User: A tyrosine on a loop-rich face of universal stress protein F from Shimia lies against this nanobody's framework, outside its CDR loops.

The target is: MYQHILVPVSFDEDHHTTAALVVAGQLATQGVRVTLLHVMQQVPKYAVNYIPAGFQDEARRAIEVSLETLGAELPHANGVVIEGPVGKSILKWAEANDVDCIVVASHRPSVQDYILGSTATHVARHARCAVHLVR

The starting nanobody is: QVQLVESGGGLVQAGGSLRLSCAASGYTSSIKASGWFRQAPGKEREGVAAMLLGIDNPLYADSVKGRFTISRDKGKNTVYLQMDSLKPEDTATYYCAASRRFSLNVANFQWGQGTQVTVSS

Folding the sequences together gives this model.
Amino acid sequence: MYQHILVPVSFDEDHHTTAALVVAGQLATQGVRVTLLHVMQQVPKYAVNYIPAGFQDEARRAIEVSLETLGAELPHANGVVIEGPVGKSILKWAEANDVDCIVVASHRPSVQDYILGSTATHVARHARCAVHLVR
Amino acid sequence: QVQLVESGGGLVQAGGSLRLSCAASGYTSSIKASGWFRQAPGKEREGVAAMLLGIDNPLYADSVKGRFTISRDKGKNTVYLQMDSLKPEDTATYYCAASRRFSLNVANFQWGQGTQVTVSS
Repeated sequence: MYQHILVPVSFDEDHHTTAALVVAGQLATQGVRVTLLHVMQQVPKYAVNYIPAGFQDEARRAIEVSLETLGAELPHANGVVIEGPVGKSILKWAEANDVDCIVVASHRPSVQDYILGSTATHVARHARCAVHLVR
Repeated sequence: QVQLVESGGGLVQAGGSLRLSCAASGYTSSIKASGWFRQAPGKEREGVAAMLLGIDNPLYADSVKGRFTISRDKGKNTVYLQMDSLKPEDTATYYCAASRRFSLNVANFQWGQGTQVTVSS
């Protein structure tokens, strides 16, 4: 079915990444790659002096460890951390790495409805591959 | 929106210890990042320690590693900064910060009013 499934992980969502990983595991057949991707927000230049040297690198490494743990039950899963605008970075990485399905968690509606739609909507609207929205 | 109130500042001699507390109220379940920042007179505010929710490893500025410990009591919605082996250069106003985003971008932070820490020789 698919050869490379991408699962964006935001940590901002009330929904658990677990549901997206279960779906990715069900879609993955033998030999299918699964990539768990987190996009870190870039630090704007006016804030650079507030951030101690090494904070962003330490955060990146800690997030990488968390992603590897989340994907540990999937046989061909790995974690990747990149920096940039969330939706655009997901799509750019997916295209550059021959991703043929993106499994994205759909945020349950809350007082923060604006957050719910932005990443999932952007991915669904602009992806050049299959998109699976998980509730 | 959350409200943050710091406490535990004061005057201490070099080599001493203080424990700062930051009590959060309001929509505290939405907090995804917490941290401590400090600002000495005439200096820019700088990060001291931070936690990202869901990530086990706290983050520290090099200048405080091994001396300061950030921790959280989930039951009390309180973040602490344990400060040991204090030095005169640690003298500053200490601010608690929290974010509803999983991010260290300070533009997303809500800030407390600050608590003074003074370390004398």

What holds them together?

Advisor: Every structure and outcome here is a computed prediction, with no experimental measurement behind it. Numbering runs sequentially along each chain, not by an antibody scheme. That tyrosine, the target's Tyr50, rests against binder Phe37 and Arg45 and forms a backbone hydrogen bond with binder Gly47. CDR2 and CDR3 cover hydrophobic patches around the target's Phe11 and Phe55.

User: Take this binder as the running best. Evaluate the effect on affinity of editing its leucine 52 to arginine and leucine 104 to methionine.

Advisor: Predicted affinity falls sharply, and the design has no reliable placement. Binder Leu52 originally grazes target Ala59, and binder Leu104 lies against target Phe55. A charge may suit this nonpolar area poorly, but either edit could be responsible.

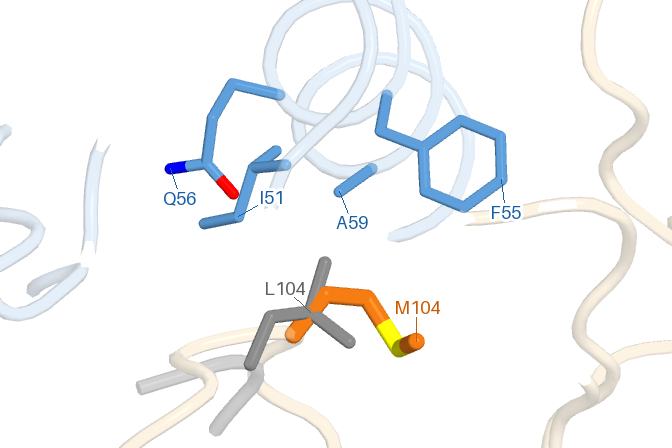
Leucine 104 to methionine near target Ile51 and Phe55, with the old side chain gray, the new one orange and target residues blue. The close-ups each come from a single predicted structure, whose polar contacts are dashed; the text counts only contacts that most of the models share.

User: Claim: with alanine 50 to glycine and phenylalanine 102 to isoleucine, the design binds about as well as the running best. True or false?

Advisor: False; predicted binding is far worse, with no dependable pose. Binder Ala50 only brushes target Phe55, whereas binder Phe102 in CDR3 spans target Phe11, His38 and Ile63. Isoleucine may be too small to replace that ring.

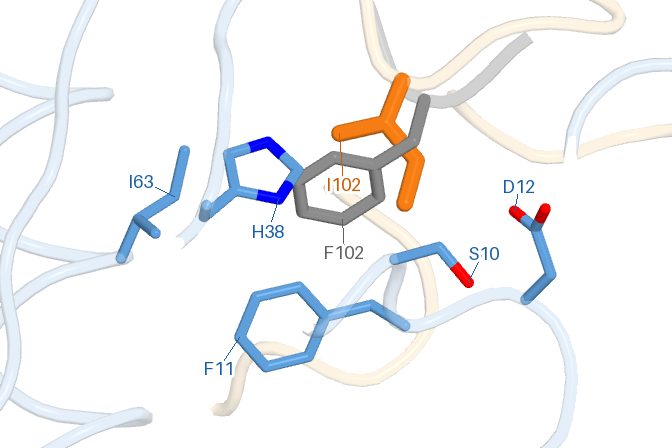
Phenylalanine 102 to isoleucine near target Phe11, His38 and Ile63.

User: What happens to binding with serine 103 to glutamine and asparagine 105 to threonine?

Advisor: Predicted binding stays about level, so the running best stands. Binder Gln103 gives up serine's hydrogen bond to target Gln41 for one to the backbone of target Gln42. Binder Thr105 keeps target Pro44 but leaves Gln41. This polar edge seems to accept alternative arrangements.

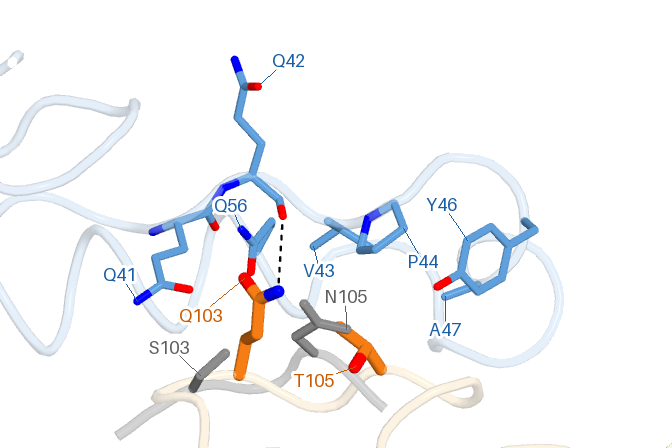
Asparagine 105 to threonine and serine 103 to glutamine near target Gln41, Gln42 and Pro44.

User: Would arginine 101 to isoleucine, phenylalanine 102 to proline and leucine 104 to phenylalanine make a stronger or weaker binder?

Advisor: Weaker, by prediction, with an uncertain pose. Binder Arg101 has no steady contact to lose, but the other edits disturb the contacts with target Phe11 and Phe55. Proline also constrains the backbone, which could reshape CDR3.

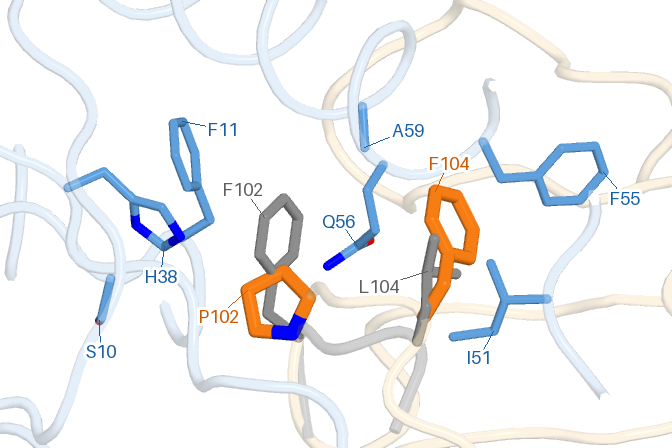
Phenylalanine 102 to proline and leucine 104 to phenylalanine near target Phe11 and Phe55.

User: Evaluate leucine 59 to tyrosine, leucine 104 to tryptophan and asparagine 105 to glycine.

Advisor: Predicted affinity decreases greatly, and no convincing complex forms. Binder Leu59 in CDR2 and Leu104 in CDR3 both touch target Phe55, so larger rings may crowd it. Glycine also removes the side chain meeting target Gln41 and Pro44.

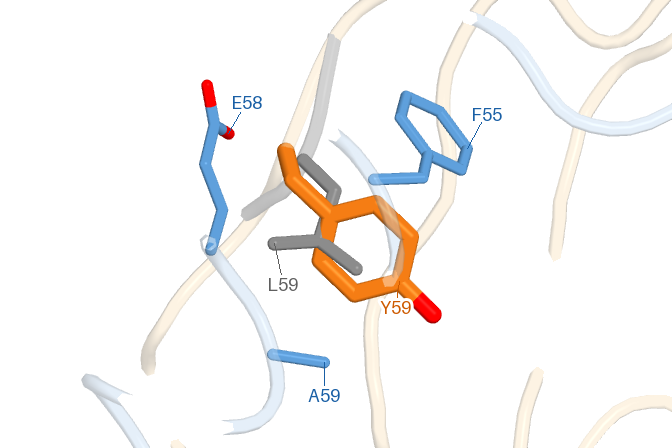
Leucine 59 to tyrosine, laid onto the earlier design's pose, near target Phe55, Glu58 and Ala59.

User: Claim: leucine 59 to methionine, serine 103 to tyrosine and asparagine 105 to tyrosine leave binding about equal. True or false?

Advisor: False; the design is predicted to bind far worse and cannot be placed reliably. Two bulky rings replace small polar residues beside target Gln41 and may not fit, although the edit beside target Phe55 could also contribute.

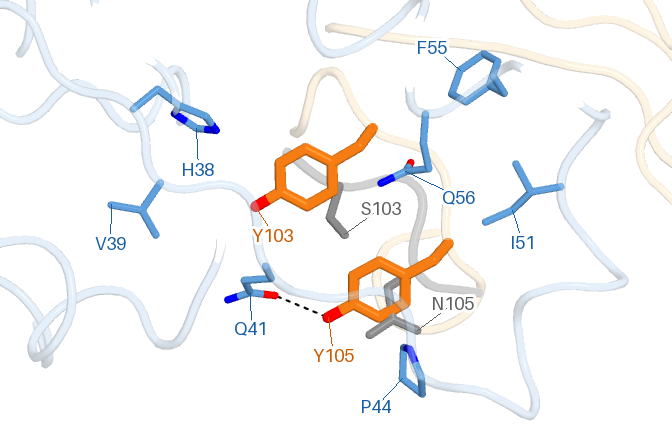
Asparagine 105 to tyrosine and serine 103 to tyrosine near target Gln41 and Pro44.

User: What happens with leucine 59 to arginine, serine 103 to aspartate and alanine 107 to arginine?

Advisor: Predicted binding deteriorates badly, leaving no trustworthy pose. The original residues touch target Phe55, Gln41 and Tyr46, respectively. Burying new charges there may cost more than any attraction to target Glu58 repays.

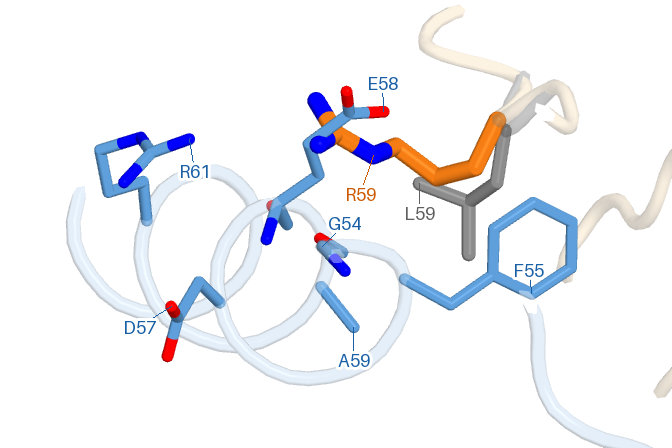
Leucine 59 to arginine, laid onto the earlier design's pose, near target Phe55 and Glu58.

User: Stronger or weaker with asparagine 57 to glycine, phenylalanine 102 to tyrosine and asparagine 105 to threonine?

Advisor: Much weaker in the prediction, with no settled pose. The threonine was tolerated earlier, which points toward the other edits. Glycine may loosen CDR2 near target Ala62, or tyrosine's hydroxyl may fit poorly among target Phe11, His38 and Ile63.

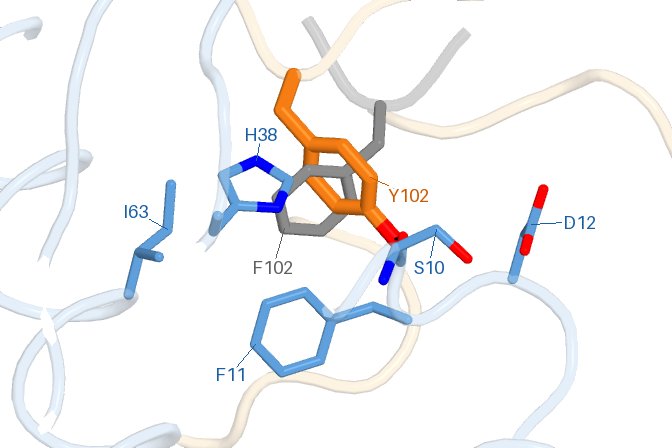
Phenylalanine 102 to tyrosine near target Phe11, His38 and Ile63.

User: Evaluate lysine 32 to isoleucine, leucine 59 to lysine and leucine 104 to tyrosine.

Advisor: Predicted affinity drops steeply, and the placement is unreliable. CDR1 loses a positive charge beside target Asp12, while both leucines at target Phe55 give way to more polar residues. Any of these could hurt.

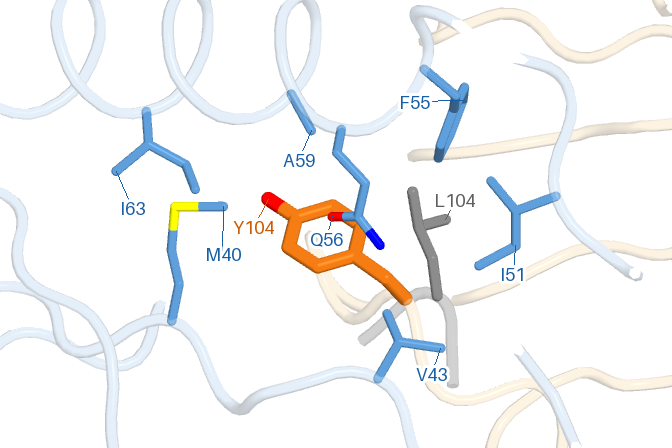
Leucine 104 to tyrosine near target Ile51, Phe55 and Ala59.

User: Claim: asparagine 57 to tyrosine and asparagine 108 to tyrosine leave binding about equal. True or false?

Advisor: False; predicted binding is far better, and this design becomes the running best. Binder Asn57 only skims target Ala62, but Tyr57 lies against target Ala62 and Glu58 and hydrogen-bonds to the latter. Binder Tyr108 keeps asparagine's hydrogen bond to target Gln41 and adds packing against it.

Both rings plausibly help by covering more surface while still offering a polar group, though their shares cannot be separated. The gain comes despite losing binder Lys65's salt bridge to target Glu58 and binder Ser103's hydrogen bond to target Gln41.

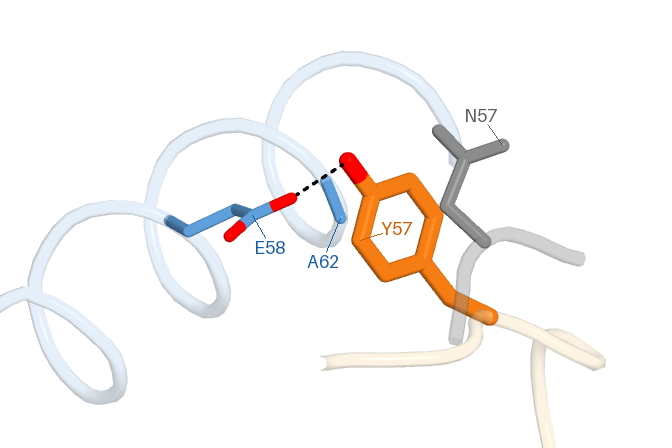
Asparagine 57 to tyrosine near target Glu58 and Ala62.

User: With both tyrosines carried forward, what happens with lysine 32 to arginine, isoleucine 55 to methionine and arginine 101 to asparagine?

Advisor: Predicted binding deteriorates. Binder Arg32 lacks lysine's hydrogen bond to the backbone of target Asp12, and binder Asn101 removes a positive charge near that aspartate. Binder Met55 keeps target Phe11, Ile63 and Ser66 but loses Ala62, perhaps fitting less snugly than branched isoleucine.

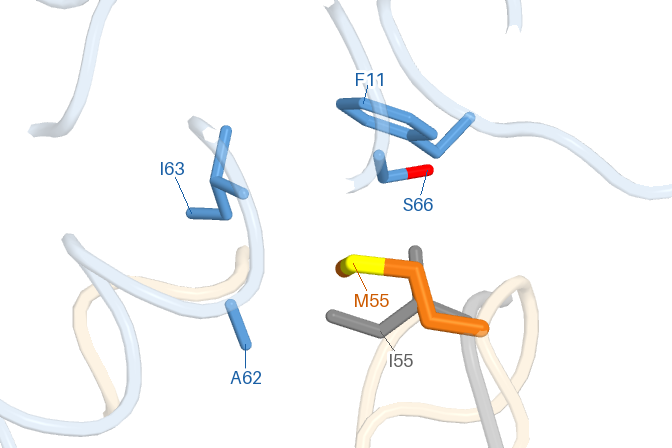
Isoleucine 55 to methionine near target Phe11, Ala62, Ile63 and Ser66.

User: Stronger or weaker with tyrosine 27 to methionine, alanine 50 to serine and leucine 52 to phenylalanine?

Advisor: Much weaker, as modelled. Binder Ser50 still brushes target Phe55, and binder Phe52 still meets target Ala59. Binder position 27 loses a faint contact with target Gln112, and binder Ile55 leaves target Ile63. These small shifts do not readily explain so large a drop.

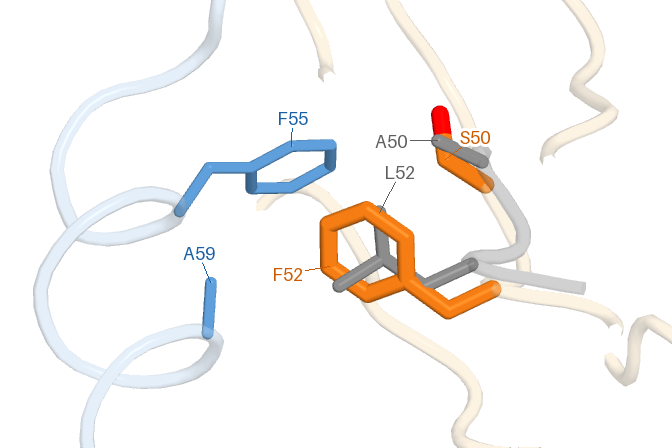
Leucine 52 to phenylalanine and alanine 50 to serine near target Phe55 and Ala59.

User: Evaluate leucine 59 to tyrosine, arginine 101 to glycine and leucine 104 to isoleucine.

Advisor: Predicted affinity decreases greatly, with no credible pose. Both leucines against target Phe55 change again, suggesting that shape matters there as well as hydrophobicity. Glycine may also loosen CDR3 near target Asp12.

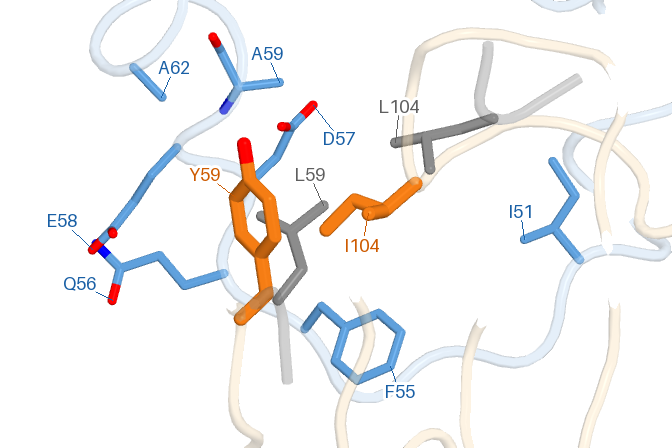
Leucine 59 to tyrosine and leucine 104 to isoleucine near target Phe55 and Glu58.

User: Claim: leucine 59 to phenylalanine, asparagine 105 to leucine and tyrosine 108 to histidine leave binding about equal. True or false?

Advisor: False; predicted binding is worse. Binder Phe59 keeps target Phe55 and Glu58 and adds Ala59, while binder position 105 shifts from target Pro44 to Val43. Binder His108 loses hold of target Gln41, perhaps for lack of reach. New salt bridges to target Asp12 and Glu13 do not compensate.

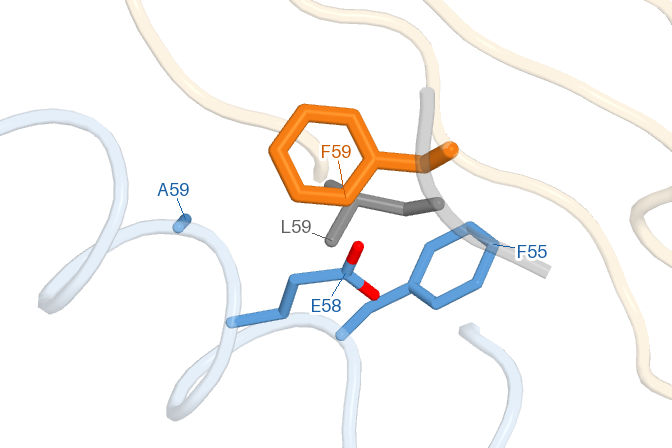
Leucine 59 to phenylalanine near target Phe55, Glu58 and Ala59.

User: What happens with leucine 52 to tyrosine, isoleucine 55 to valine and tyrosine 108 to leucine?

Advisor: Predicted binding deteriorates sharply. Binder Tyr52 keeps target Ala59, but the shorter Val55 loses target Phe11 and Ile63. Binder Leu108, whose side chain cannot hydrogen-bond, loses target Gln41. Binder Leu104 also leaves target Phe55, so several anchors go together.

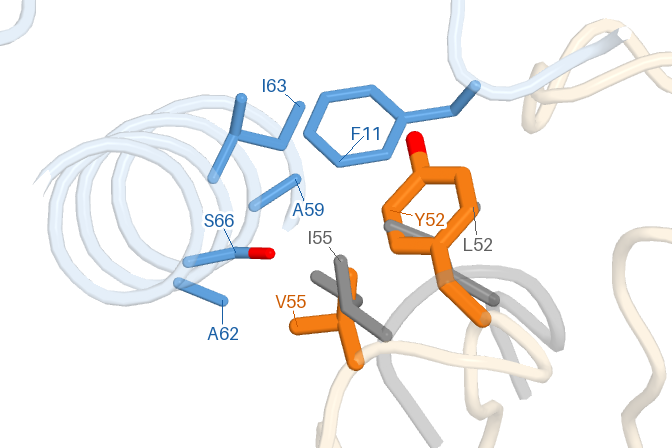
Isoleucine 55 to valine and leucine 52 to tyrosine near target Phe11, Ala59 and Ile63.

User: Stronger or weaker with isoleucine 55 to valine, phenylalanine 102 to histidine and leucine 104 to valine?

Advisor: Far weaker, by prediction. Binder Val55 retains only target Phe11. Binder His102 keeps Phe11 and hydrogen-bonds to the backbone of target Ser10, but loses target His38, Ile63 and a backbone bond to Asp12. Binder Val104 still meets target Phe55 and adds Ile51. Neither 55 nor 102 now reaches target Ile63, a plausible cost.

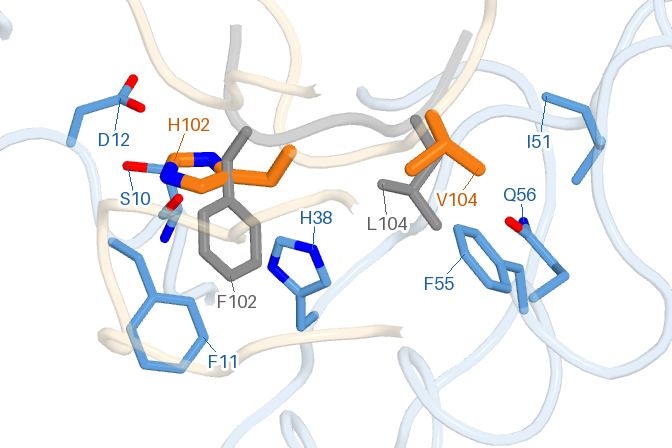
Phenylalanine 102 to histidine and leucine 104 to valine near target Ser10, Phe11 and Phe55.

User: Evaluate proline 58 to asparagine, serine 103 to threonine and alanine 107 to aspartate.

Advisor: Predicted affinity increases, and all three edits join the running best. Where alanine only grazes target Tyr46, binder Asp107 rests against it and forms a hydrogen bond, as suits a carboxylate beside a tyrosine. Binder Asn58 and Thr103 only brush target Glu58 and Gln41, respectively. Binder Arg101 also gains a salt bridge to target Asp12. The aspartate is a plausible contributor, but is not tested alone.

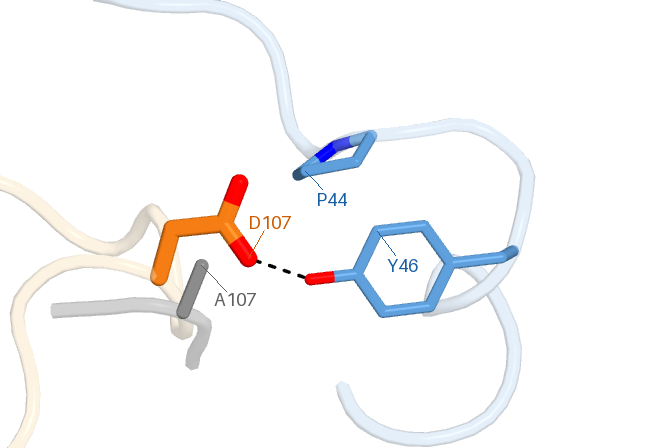
Alanine 107 to aspartate near target Pro44 and Tyr46.

User: Claim: lysine 32 to arginine and serine 34 to alanine leave binding about equal. True or false?

Advisor: True, about equal in the prediction, so the running best stays. Like lysine, binder Arg32 touches target Asp12 and forms a salt bridge with target Asp14. Binder position 34 makes no steady contact either way.

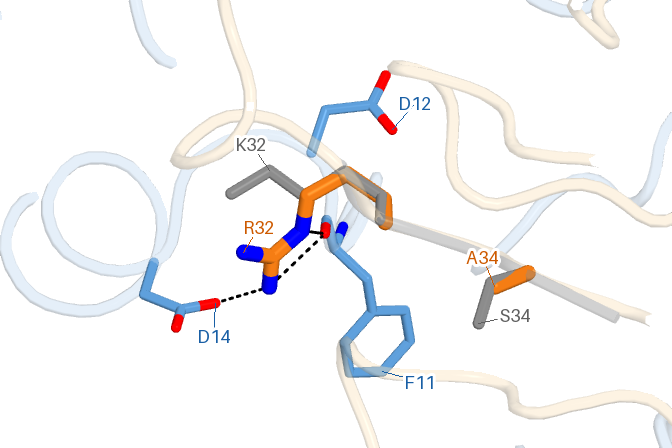
Lysine 32 to arginine and serine 34 to alanine near target Asp12 and Asp14.

User: Which design is best overall?

Advisor: The one that adds Tyr57, Asn58, Thr103, Asp107 and Tyr108 to the starting binder. It is predicted to bind far better than the start, with a confidently modelled interface.

Its sequence is: QVQLVESGGGLVQAGGSLRLSCAASGYTSSIKASGWFRQAPGKEREGVAAMLLGIDYNLYADSVKGRFTISRDKGKNTVYLQMDSLKPEDTATYYCAASRRFTLNVDYFQWGQGTQVTVSS

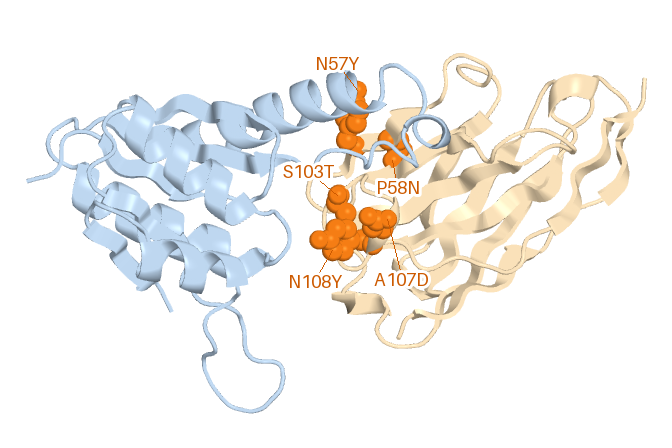
The final complex, with the target pale blue, the binder pale orange and side chains that differ from the start as orange spheres.

User: What does this target want from a binder?

Advisor: The predictions favor a closely fitted hydrophobic core: binder Ile55 and Phe102 at target Phe11 and Ile63, and binder Leu59 and Leu104 at target Phe55. Framework Phe37 and Gly47 hold target Tyr50.

Around that core, they favor side chains that both pack and hydrogen-bond: binder Tyr57 at target Glu58, Tyr108 at target Gln41 and Asp107 at target Tyr46. Positive residues at binder positions 32 and 101 complement target Asp14 and Asp12, and positions 103 and 105 accept modest polar substitutions.

Avoid shrinking, enlarging or charging the core residues, or giving up Tyr108's reach. Every design that alters binder position 52, 55, 59, 102 or 104 is predicted to bind worse, although these edits always come with others, so the case against any single one remains an inference.